Q: How does an antibody grip a mostly helical surface where acidic, basic and polar side chains lie among hydrophobic ones? That is the problem posed by this bacterial PIN domain-containing protein.

The target sequence: MIVPGRFVLDTNVIVSGVLQPESAPRRAMLEAQQRGQLLASQDTLDELQNVLSRSRFDRLASAAKRAQLFDEYLANVELILVVSPIRACRDPRDDKFLALAYDGRADALITGDDDLLALHPFHGIAILSPTDYLEKP

The starting antibody Fv: VH: EVKLEESGGGLVQPGGSMKLSCAASGFSFIYRQMDWVRQSPEKGLEWVAEIQNKNKNYATNYAESVKGRFTISRDDSRSVVYLQMNNLKPEDTGIYYCTGAALAYWGQGTTLTVSS VL: DIVLTQSPASLAVSLGQRATISCRASESITDDGALYLNWFQQKAGQPPKFLIYAASLLESGVPARFSGSGSGTDFSLIIHPVEEDDTAVYFCQQEYSSRYTFGGGTKLEIK

Predicted starting complex, target first:
Amino acid sequence: MIVPGRFVLDTNVIVSGVLQPESAPRRAMLEAQQRGQLLASQDTLDELQNVLSRSRFDRLASAAKRAQLFDEYLANVELILVVSPIRACRDPRDDKFLALAYDGRADALITGDDDLLALHPFHGIAILSPTDYLEKP
Amino acid sequence: EVKLEESGGGLVQPGGSMKLSCAASGFSFIYRQMDWVRQSPEKGLEWVAEIQNKNKNYATNYAESVKGRFTISRDDSRSVVYLQMNNLKPEDTGIYYCTGAALAYWGQGTTLTVSS
Amino acid sequence: DIVLTQSPASLAVSLGQRATISCRASESITDDGALYLNWFQQKAGQPPKFLIYAASLLESGVPARFSGSGSGTDFSLIIHPVEEDDTAVYFCQQEYSSRYTFGGGTKLEIK
Repeated sequence: MIVPGRFVLDTNVIVSGVLQPESAPRRAMLEAQQRGQLLASQDTLDELQNVLSRSRFDRLASAAKRAQLFDEYLANVELILVVSPIRACRDPRDDKFLALAYDGRADALITGDDDLLALHPFHGIAILSPTDYLEKP
Repeated sequence: EVKLEESGGGLVQPGGSMKLSCAASGFSFIYRQMDWVRQSPEKGLEWVAEIQNKNKNYATNYAESVKGRFTISRDDSRSVVYLQMNNLKPEDTGIYYCTGAALAYWGQGTTLTVSS
Repeated sequence: DIVLTQSPASLAVSLGQRATISCRASESITDDGALYLNWFQQKAGQPPKFLIYAASLLESGVPARFSGSGSGTDFSLIIHPVEEDDTAVYFCQQEYSSRYTFGGGTKLEIK
């Protein structure tokens, strides 16, 4: 596998990607979908839904619209059963993205989180910002 | 494709009971609040009841006009919402719509007529 | 509960003209830049269909001749130019409260 890939996006990249059409996270999400397969786990989907349901996003899109955007994202991911007990992050709640990337055999994890970025590379998985992902095929 | 299919409507006498069902598919039902909305010529569109998802402990809320008489429930394993309606009154006559995801999704409705 | 008062109750408009429908809330349904007012279109024999959310944002597939505006307690739906397909009843709906309420509806007819 040289060009097509398997990609994990952290929650903030997805939220910005679906709500902000002219953002680097949006462009990175579209590029990853064109180049390969987005991955998710039950835990990352649960976190995404929890974040998208917050009232601070009401002025960007209605609750109804955010539910529709979640369902569109869900229709385009491969669901991974995560079993590996990864504990590498300062915030243990972020370990789910590494575990997903590891068990899903991801080529890259795309995140703006400096604590995750500092772990690059992780077991052969690239950890990239949206901007850095967009600069490299 | 999103589908909400209501069933269980019909003719019932005042004081009677009826149970509506709504089969859902094509969306993330387990994450969504589900609602019943009814419509009559006299009152227009009227929200009836809500049931929250599991993360909010399936909390329910009701319009004052039906509180104590109606019970909303859901079965996440079957993706079904129910509305148990007791002590029905002529004022409850209307088309009952199953709705989901903060009114993003609507069924075709099922008609309830409460009349002697 | 928040009362939504629509006006007019019915409206007859010539093809190509402007239709304006008003919705007034009994208390402000705007908070921190979020506008909790939606518009639905209902054609005969069909359930209501989402038309506009957040007072002014068009649902997918809704033609640009529909527009919405307003804030606080006063909101408007404008249809310009009116076409034959726009014959329907239009409802405003608030989601500021989880106890959703609807306006009484405005029947639009083409004369």

A: It has to cover the hydrophobic patches while finding partners for the polar groups it buries. Every structure and outcome here is computed, and none comes from a binding measurement. Binder residues are marked HC or LC, for heavy or light chain, and unmarked residues are the target's. Numbering runs sequentially along each chain.

At the start, the HC faces Q42, D46, Q49, F70 and D71, the LC faces D58, R59, S62 and K65, and both reach A64. Each step is compared with the current lead.

Q: The first step changes S to G at HC position 28 and E to N at LC position 59. What happens?

A: The pair is predicted to strengthen binding and becomes the current lead. In CDR-H1, HC G28 gives up serine's packing on F70 and side-chain hydrogen bond to D71, but keeps the backbone bond to D71. In CDR-L2, LC E59 only grazed Q68, whereas LC N59 hydrogen-bonds to K65. A salt bridge also appears between LC D32 and R59. Neither edit can be credited alone.

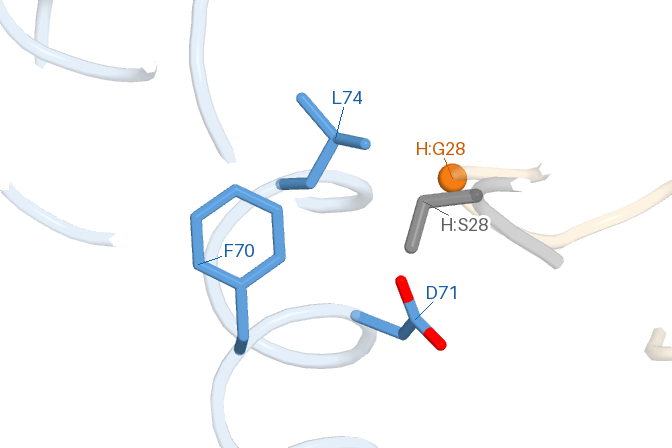
S to G at HC position 28, near F70, D71 and L74, with the old side chain gray, the new one orange and target residues blue. Here and below, any dashes link polar atoms that lie close in one sampled model; the description keeps to bonds found in a majority of the models.

Q: What about R to K at HC position 32, with Y to S at HC position 105?

A: The complex is predicted to be strongly destabilized. HC K32 preserves arginine's salt bridge to D71 but loses its hydrogen bond to Q49. In CDR-H3, HC Y105 packed against Q68 and D71 and hydrogen-bonded to D71. Serine, probably too short, makes no lasting contact.

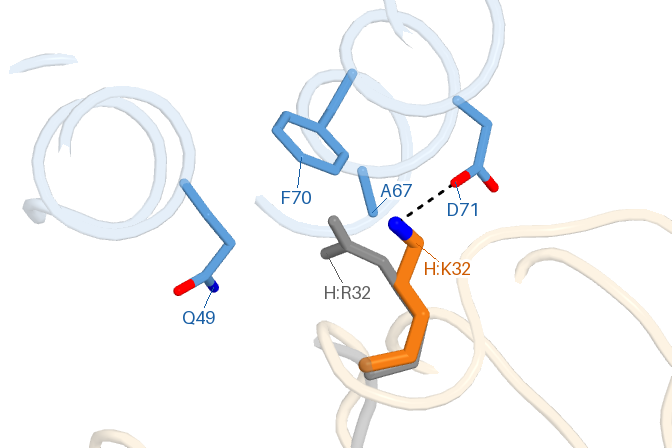
R to K at HC position 32, with Q49, A67, F70 and D71.

Q: And R to G at HC position 32, with Y to Q at LC position 53?

A: This variant is predicted to bind much worse. Glycine loses arginine's contacts with Q49, A67 and D71. In the framework, LC Q53 gains hydrogen bonds to S62 but drops tyrosine's packing on A61. The new bonds apparently cannot make up for the losses.

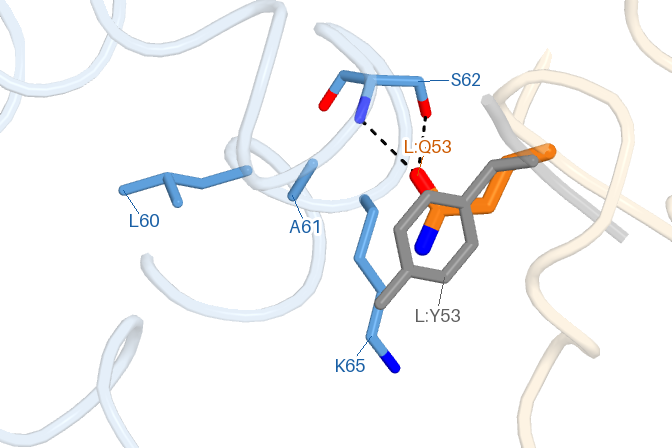
Y to Q at LC position 53, with L60, A61, S62 and K65.

Q: Next, Y to W at HC position 31 and Y to F at HC position 105?

A: The modelled interface deteriorates sharply. HC W31, in CDR-H1, reaches the hydrophobic L45 and L74 but loses tyrosine's hydrogen bond to Q42. HC F105 stays against Q68 but has no hydroxyl to offer D71, and the LC's hydrogen bonds to K65 vanish too. Either the larger ring or the missing hydroxyl could be responsible.

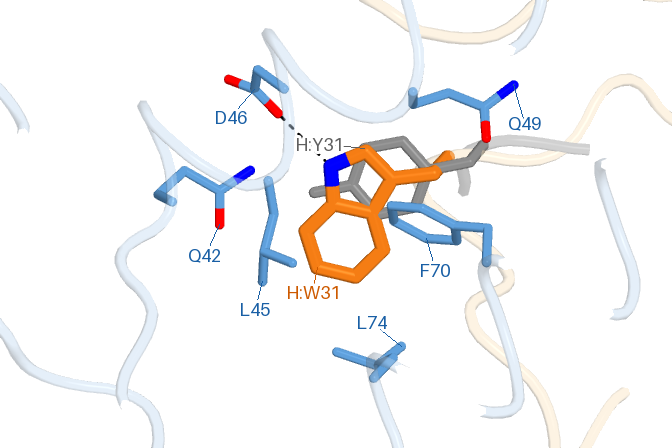
Y to W at HC position 31, with Q42, L45, D46, Q49, F70 and L74.

Q: How do Y to G at HC position 31 and N to K at LC position 59 fare?

A: They are expected to hurt badly, and no reliable binding geometry emerges. Glycine removes the ring that lay against D46, Q49 and F70, while lysine puts a positive charge where LC N59 bonded to the positive K65. Both are plausible causes.

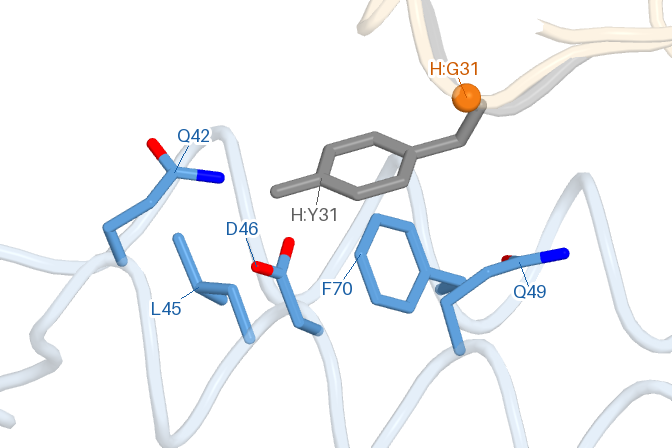
Y to G at HC position 31, laid onto the earlier design's pose, with Q42, L45, D46, Q49 and F70.

Q: What follows from A to K at HC position 101 and Y to P at HC position 105?

A: Binding is predicted to weaken greatly, with the antibody's placement left uncertain. HC A101, in CDR-H3, just brushed A64 and A67, where a long, charged chain may not fit. Proline cannot replace tyrosine's hydrogen bond to D71 and could distort the loop.

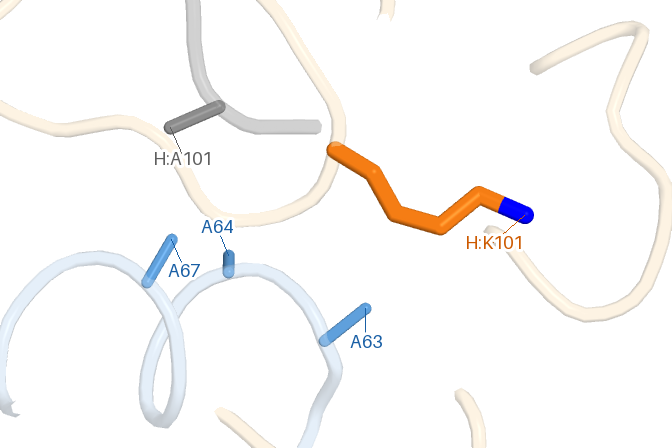
A to K at HC position 101, laid onto the earlier design's pose, with A63, A64 and A67.

Q: Then G to T at HC position 28, with N to E at LC position 59?

A: A large destabilization is predicted, without a trustworthy docked structure. Branched threonine might disturb the backbone bond that HC G28 made to D71. Glutamate restores the starting residue, which did not bond to K65 despite its opposite charge.

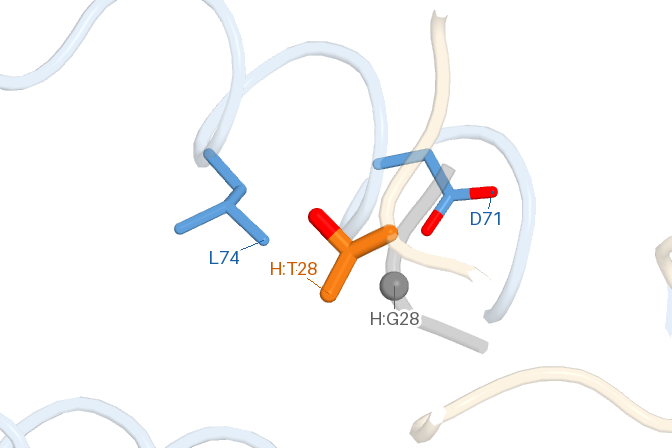
G to T at HC position 28, with D71 and L74.

Q: And Y to A at HC position 31, with Y to N at LC position 53?

A: Much weaker binding is predicted, and the model settles on no dependable arrangement. Both chains lose an aromatic ring, one from Q49 and F70, the other from A61, S62 and K65. Such small replacements presumably cannot cover those surfaces.

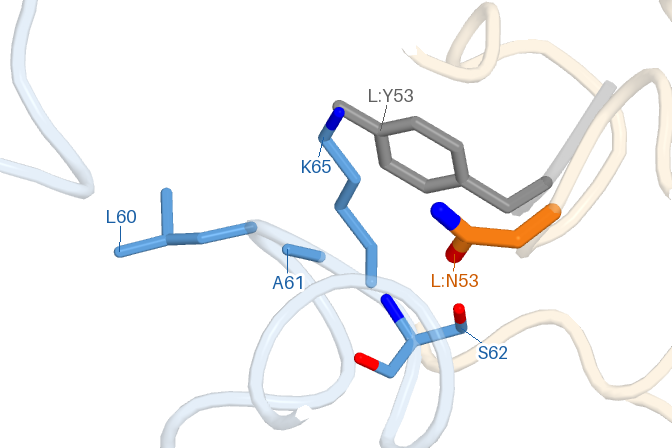
Y to N at LC position 53, laid onto the earlier design's pose, with L60, A61, S62 and K65.

Q: What do A to G at HC position 101 and L to G at LC position 57 do?

A: The modelled interface improves, and this becomes the current lead. HC G101 skims A63 as well as A64 and A67, while LC G57, in CDR-L2, loses leucine's faint contact with L60. These contacts do not explain the gain, though less bulk might let the loops settle.

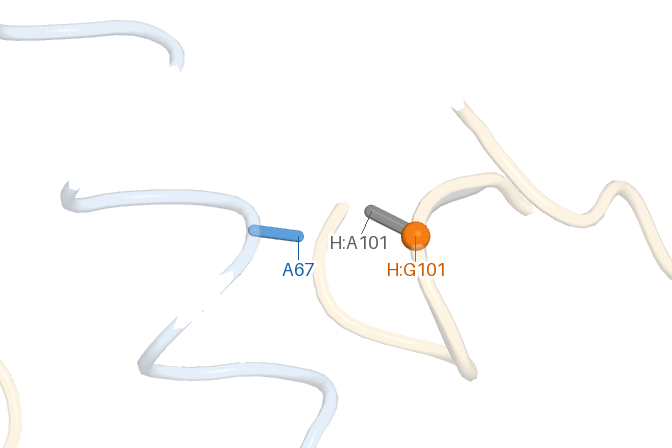
A to G at HC position 101, with A67.

Q: Now N to L at HC position 53, with Y to Q at LC position 53?

A: These are expected to hurt. In CDR-H2, leucine only grazes Q49, as asparagine did. LC Q53 again trades packing on A61 for hydrogen bonds to S62, while LC F50 loses Q68 and LC N59 loses K65. That points toward the glutamine, without isolating it.

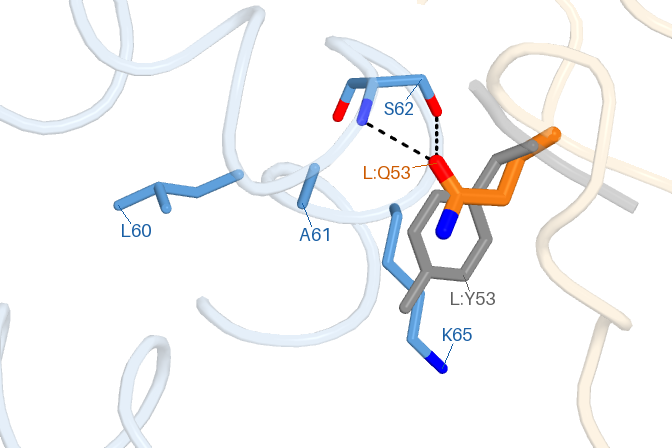
Y to Q at LC position 53, with L60, A61, S62 and K65.

Q: What about Y to F at HC position 31 and R to L at HC position 32?

A: Predicted binding is about the same, so the current lead stays. HC F31 loses the hydrogen bonds to Q42 and D46 but spreads onto L45 and L74. HC L32 still rests on A67, without arginine's bond to Q49. Hydrophobic packing may offset the lost bonds, and neither the hydroxyl nor the charge looks essential.

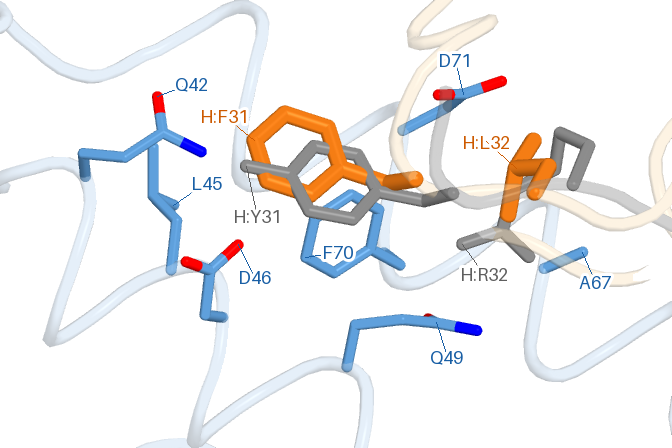
Y to F at HC position 31 and R to L at HC position 32, with Q42, L45, D46, Q49, A67, F70 and D71.

Q: And G to N at HC position 101, with Y to F at LC position 53?

A: The pair is predicted to weaken binding severely, leaving no credible placement. Asparagine adds polar bulk where glycine skimmed A63, A64 and A67. Phenylalanine retains the ring that lay against A61, S62 and K65, so crowding at HC position 101 seems the likelier cause.

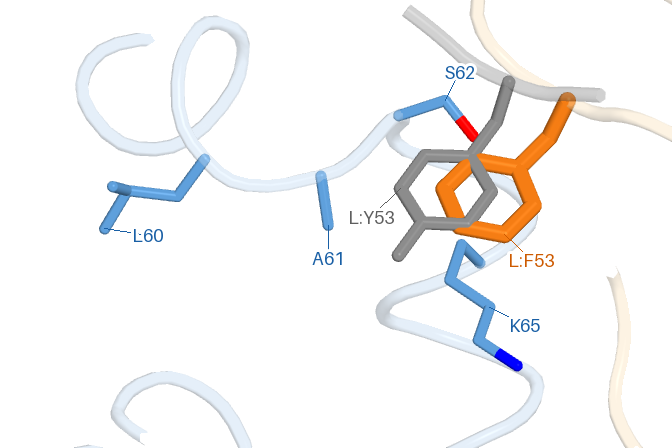
Y to F at LC position 53, with L60, A61, S62 and K65.

Q: How about R to H at HC position 32 and E to D at LC position 95?

A: Together they are predicted to stabilize the complex, and both enter the current lead. HC H32 gives up arginine's bond to Q49, but packs against A67, F70 and D71 and hydrogen-bonds to D71. HC N53 and HC N55 now bond to Q49, while HC Y31 reaches L74 and loses its bonds to Q42 and D46. LC D95, in CDR-L3, brushes S62 and A63 as glutamate did. The compact polar ring probably matters more, though it is not tested alone.

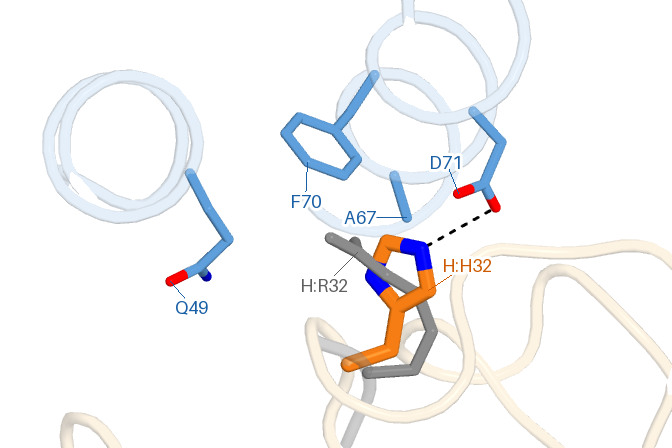
R to H at HC position 32, with Q49, A67, F70 and D71.

Q: What comes of H to Q at HC position 32 and A to G at LC position 34?

A: The modelled interface is essentially unchanged in quality, and neither edit is kept. HC Q32 loses histidine's packing on F70 but still bonds to D71 and adds a bond to the backbone of A67. In CDR-L1, glycine only grazes D58 and R59, where alanine packed. Gains and losses may cancel.

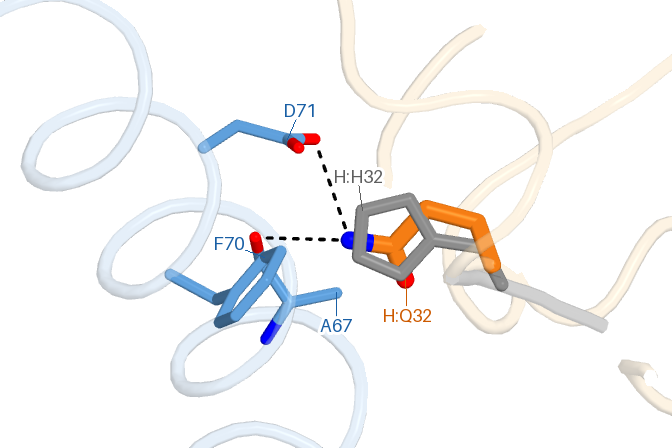
H to Q at HC position 32, with A67, F70 and D71.

Q: And N to H at HC position 53, with Y to F at LC position 53?

A: No real change in binding is predicted, so the current lead stands. HC H53 maintains the hydrogen bond to Q49 and adds packing there. LC F53 covers A61 and K65 just as tyrosine did, suggesting that the ring matters more than its hydroxyl.

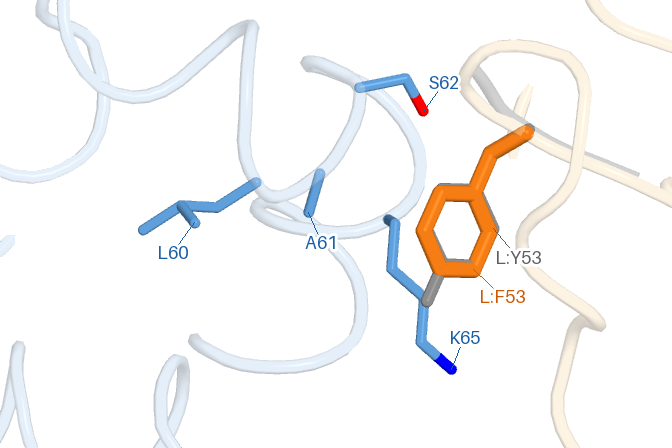
Y to F at LC position 53, with L60, A61, S62 and K65.

Q: What about G to L at HC position 101 and Y to R at LC position 53?

A: They are expected to hurt greatly, and no convincing complex forms in the model. Leucine may crowd A63, A64 and A67, while arginine replaces the ring against K65 with a like charge.

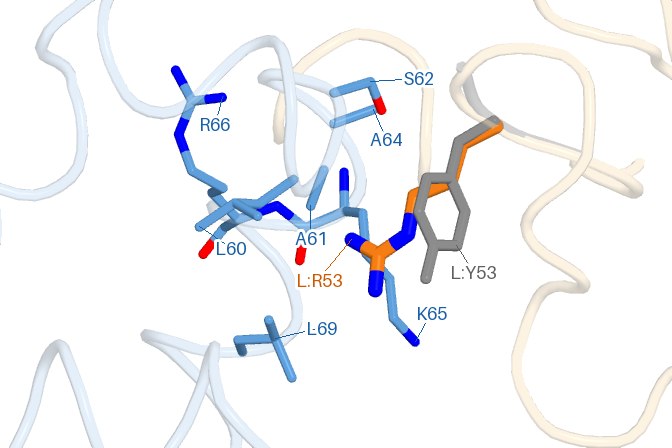
Y to R at LC position 53, laid onto the earlier design's pose, with L60, A61, S62, A64, K65, R66 and L69.

Q: Which design is best overall?

A: The one carrying HC G28, H32 and G101 with LC G57, N59 and D95. It is predicted to bind far better than the start, with a confidently modelled interface.

Its sequence: VH: EVKLEESGGGLVQPGGSMKLSCAASGFGFIYHQMDWVRQSPEKGLEWVAEIQNKNKNYATNYAESVKGRFTISRDDSRSVVYLQMNNLKPEDTGIYYCTGGALAYWGQGTTLTVSS VL: DIVLTQSPASLAVSLGQRATISCRASESITDDGALYLNWFQQKAGQPPKFLIYAASGLNSGVPARFSGSGSGTDFSLIIHPVEEDDTAVYFCQQDYSSRYTFGGGTKLEIK

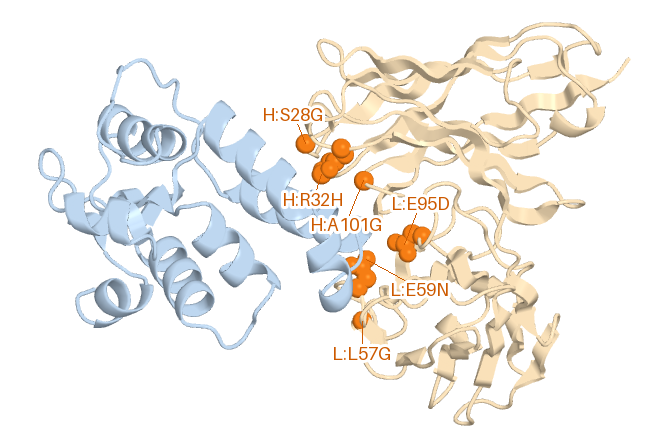
The whole final complex, with the target pale blue, the binder pale orange and side chains that differ from the start as orange spheres.

Q: What does this target want from a binder?

A: The predictions favor surrounding D71 with hydrogen bonds, from the backbone of HC G28, histidine or glutamine at HC position 32, and HC Y105. They favor tyrosine or phenylalanine at HC position 31, over L45, Q49, F70 and L74, and at LC position 53, over A61 and K65. HC N53 and HC N55 supply polar partners for Q49, as LC N59 and LC S60 do for K65. LC Y36 holds D58, LC F50 lies against A64, K65 and Q68, and small CDR-H3 residues face A63, A64 and A67.

Since the edits come in pairs, the cautions are inferences. The predictions disfavor anything larger than alanine at HC position 101, replacing HC Y105, tryptophan or a tiny residue at HC position 31, a non-aromatic residue at LC position 53, and a charged one at LC position 59.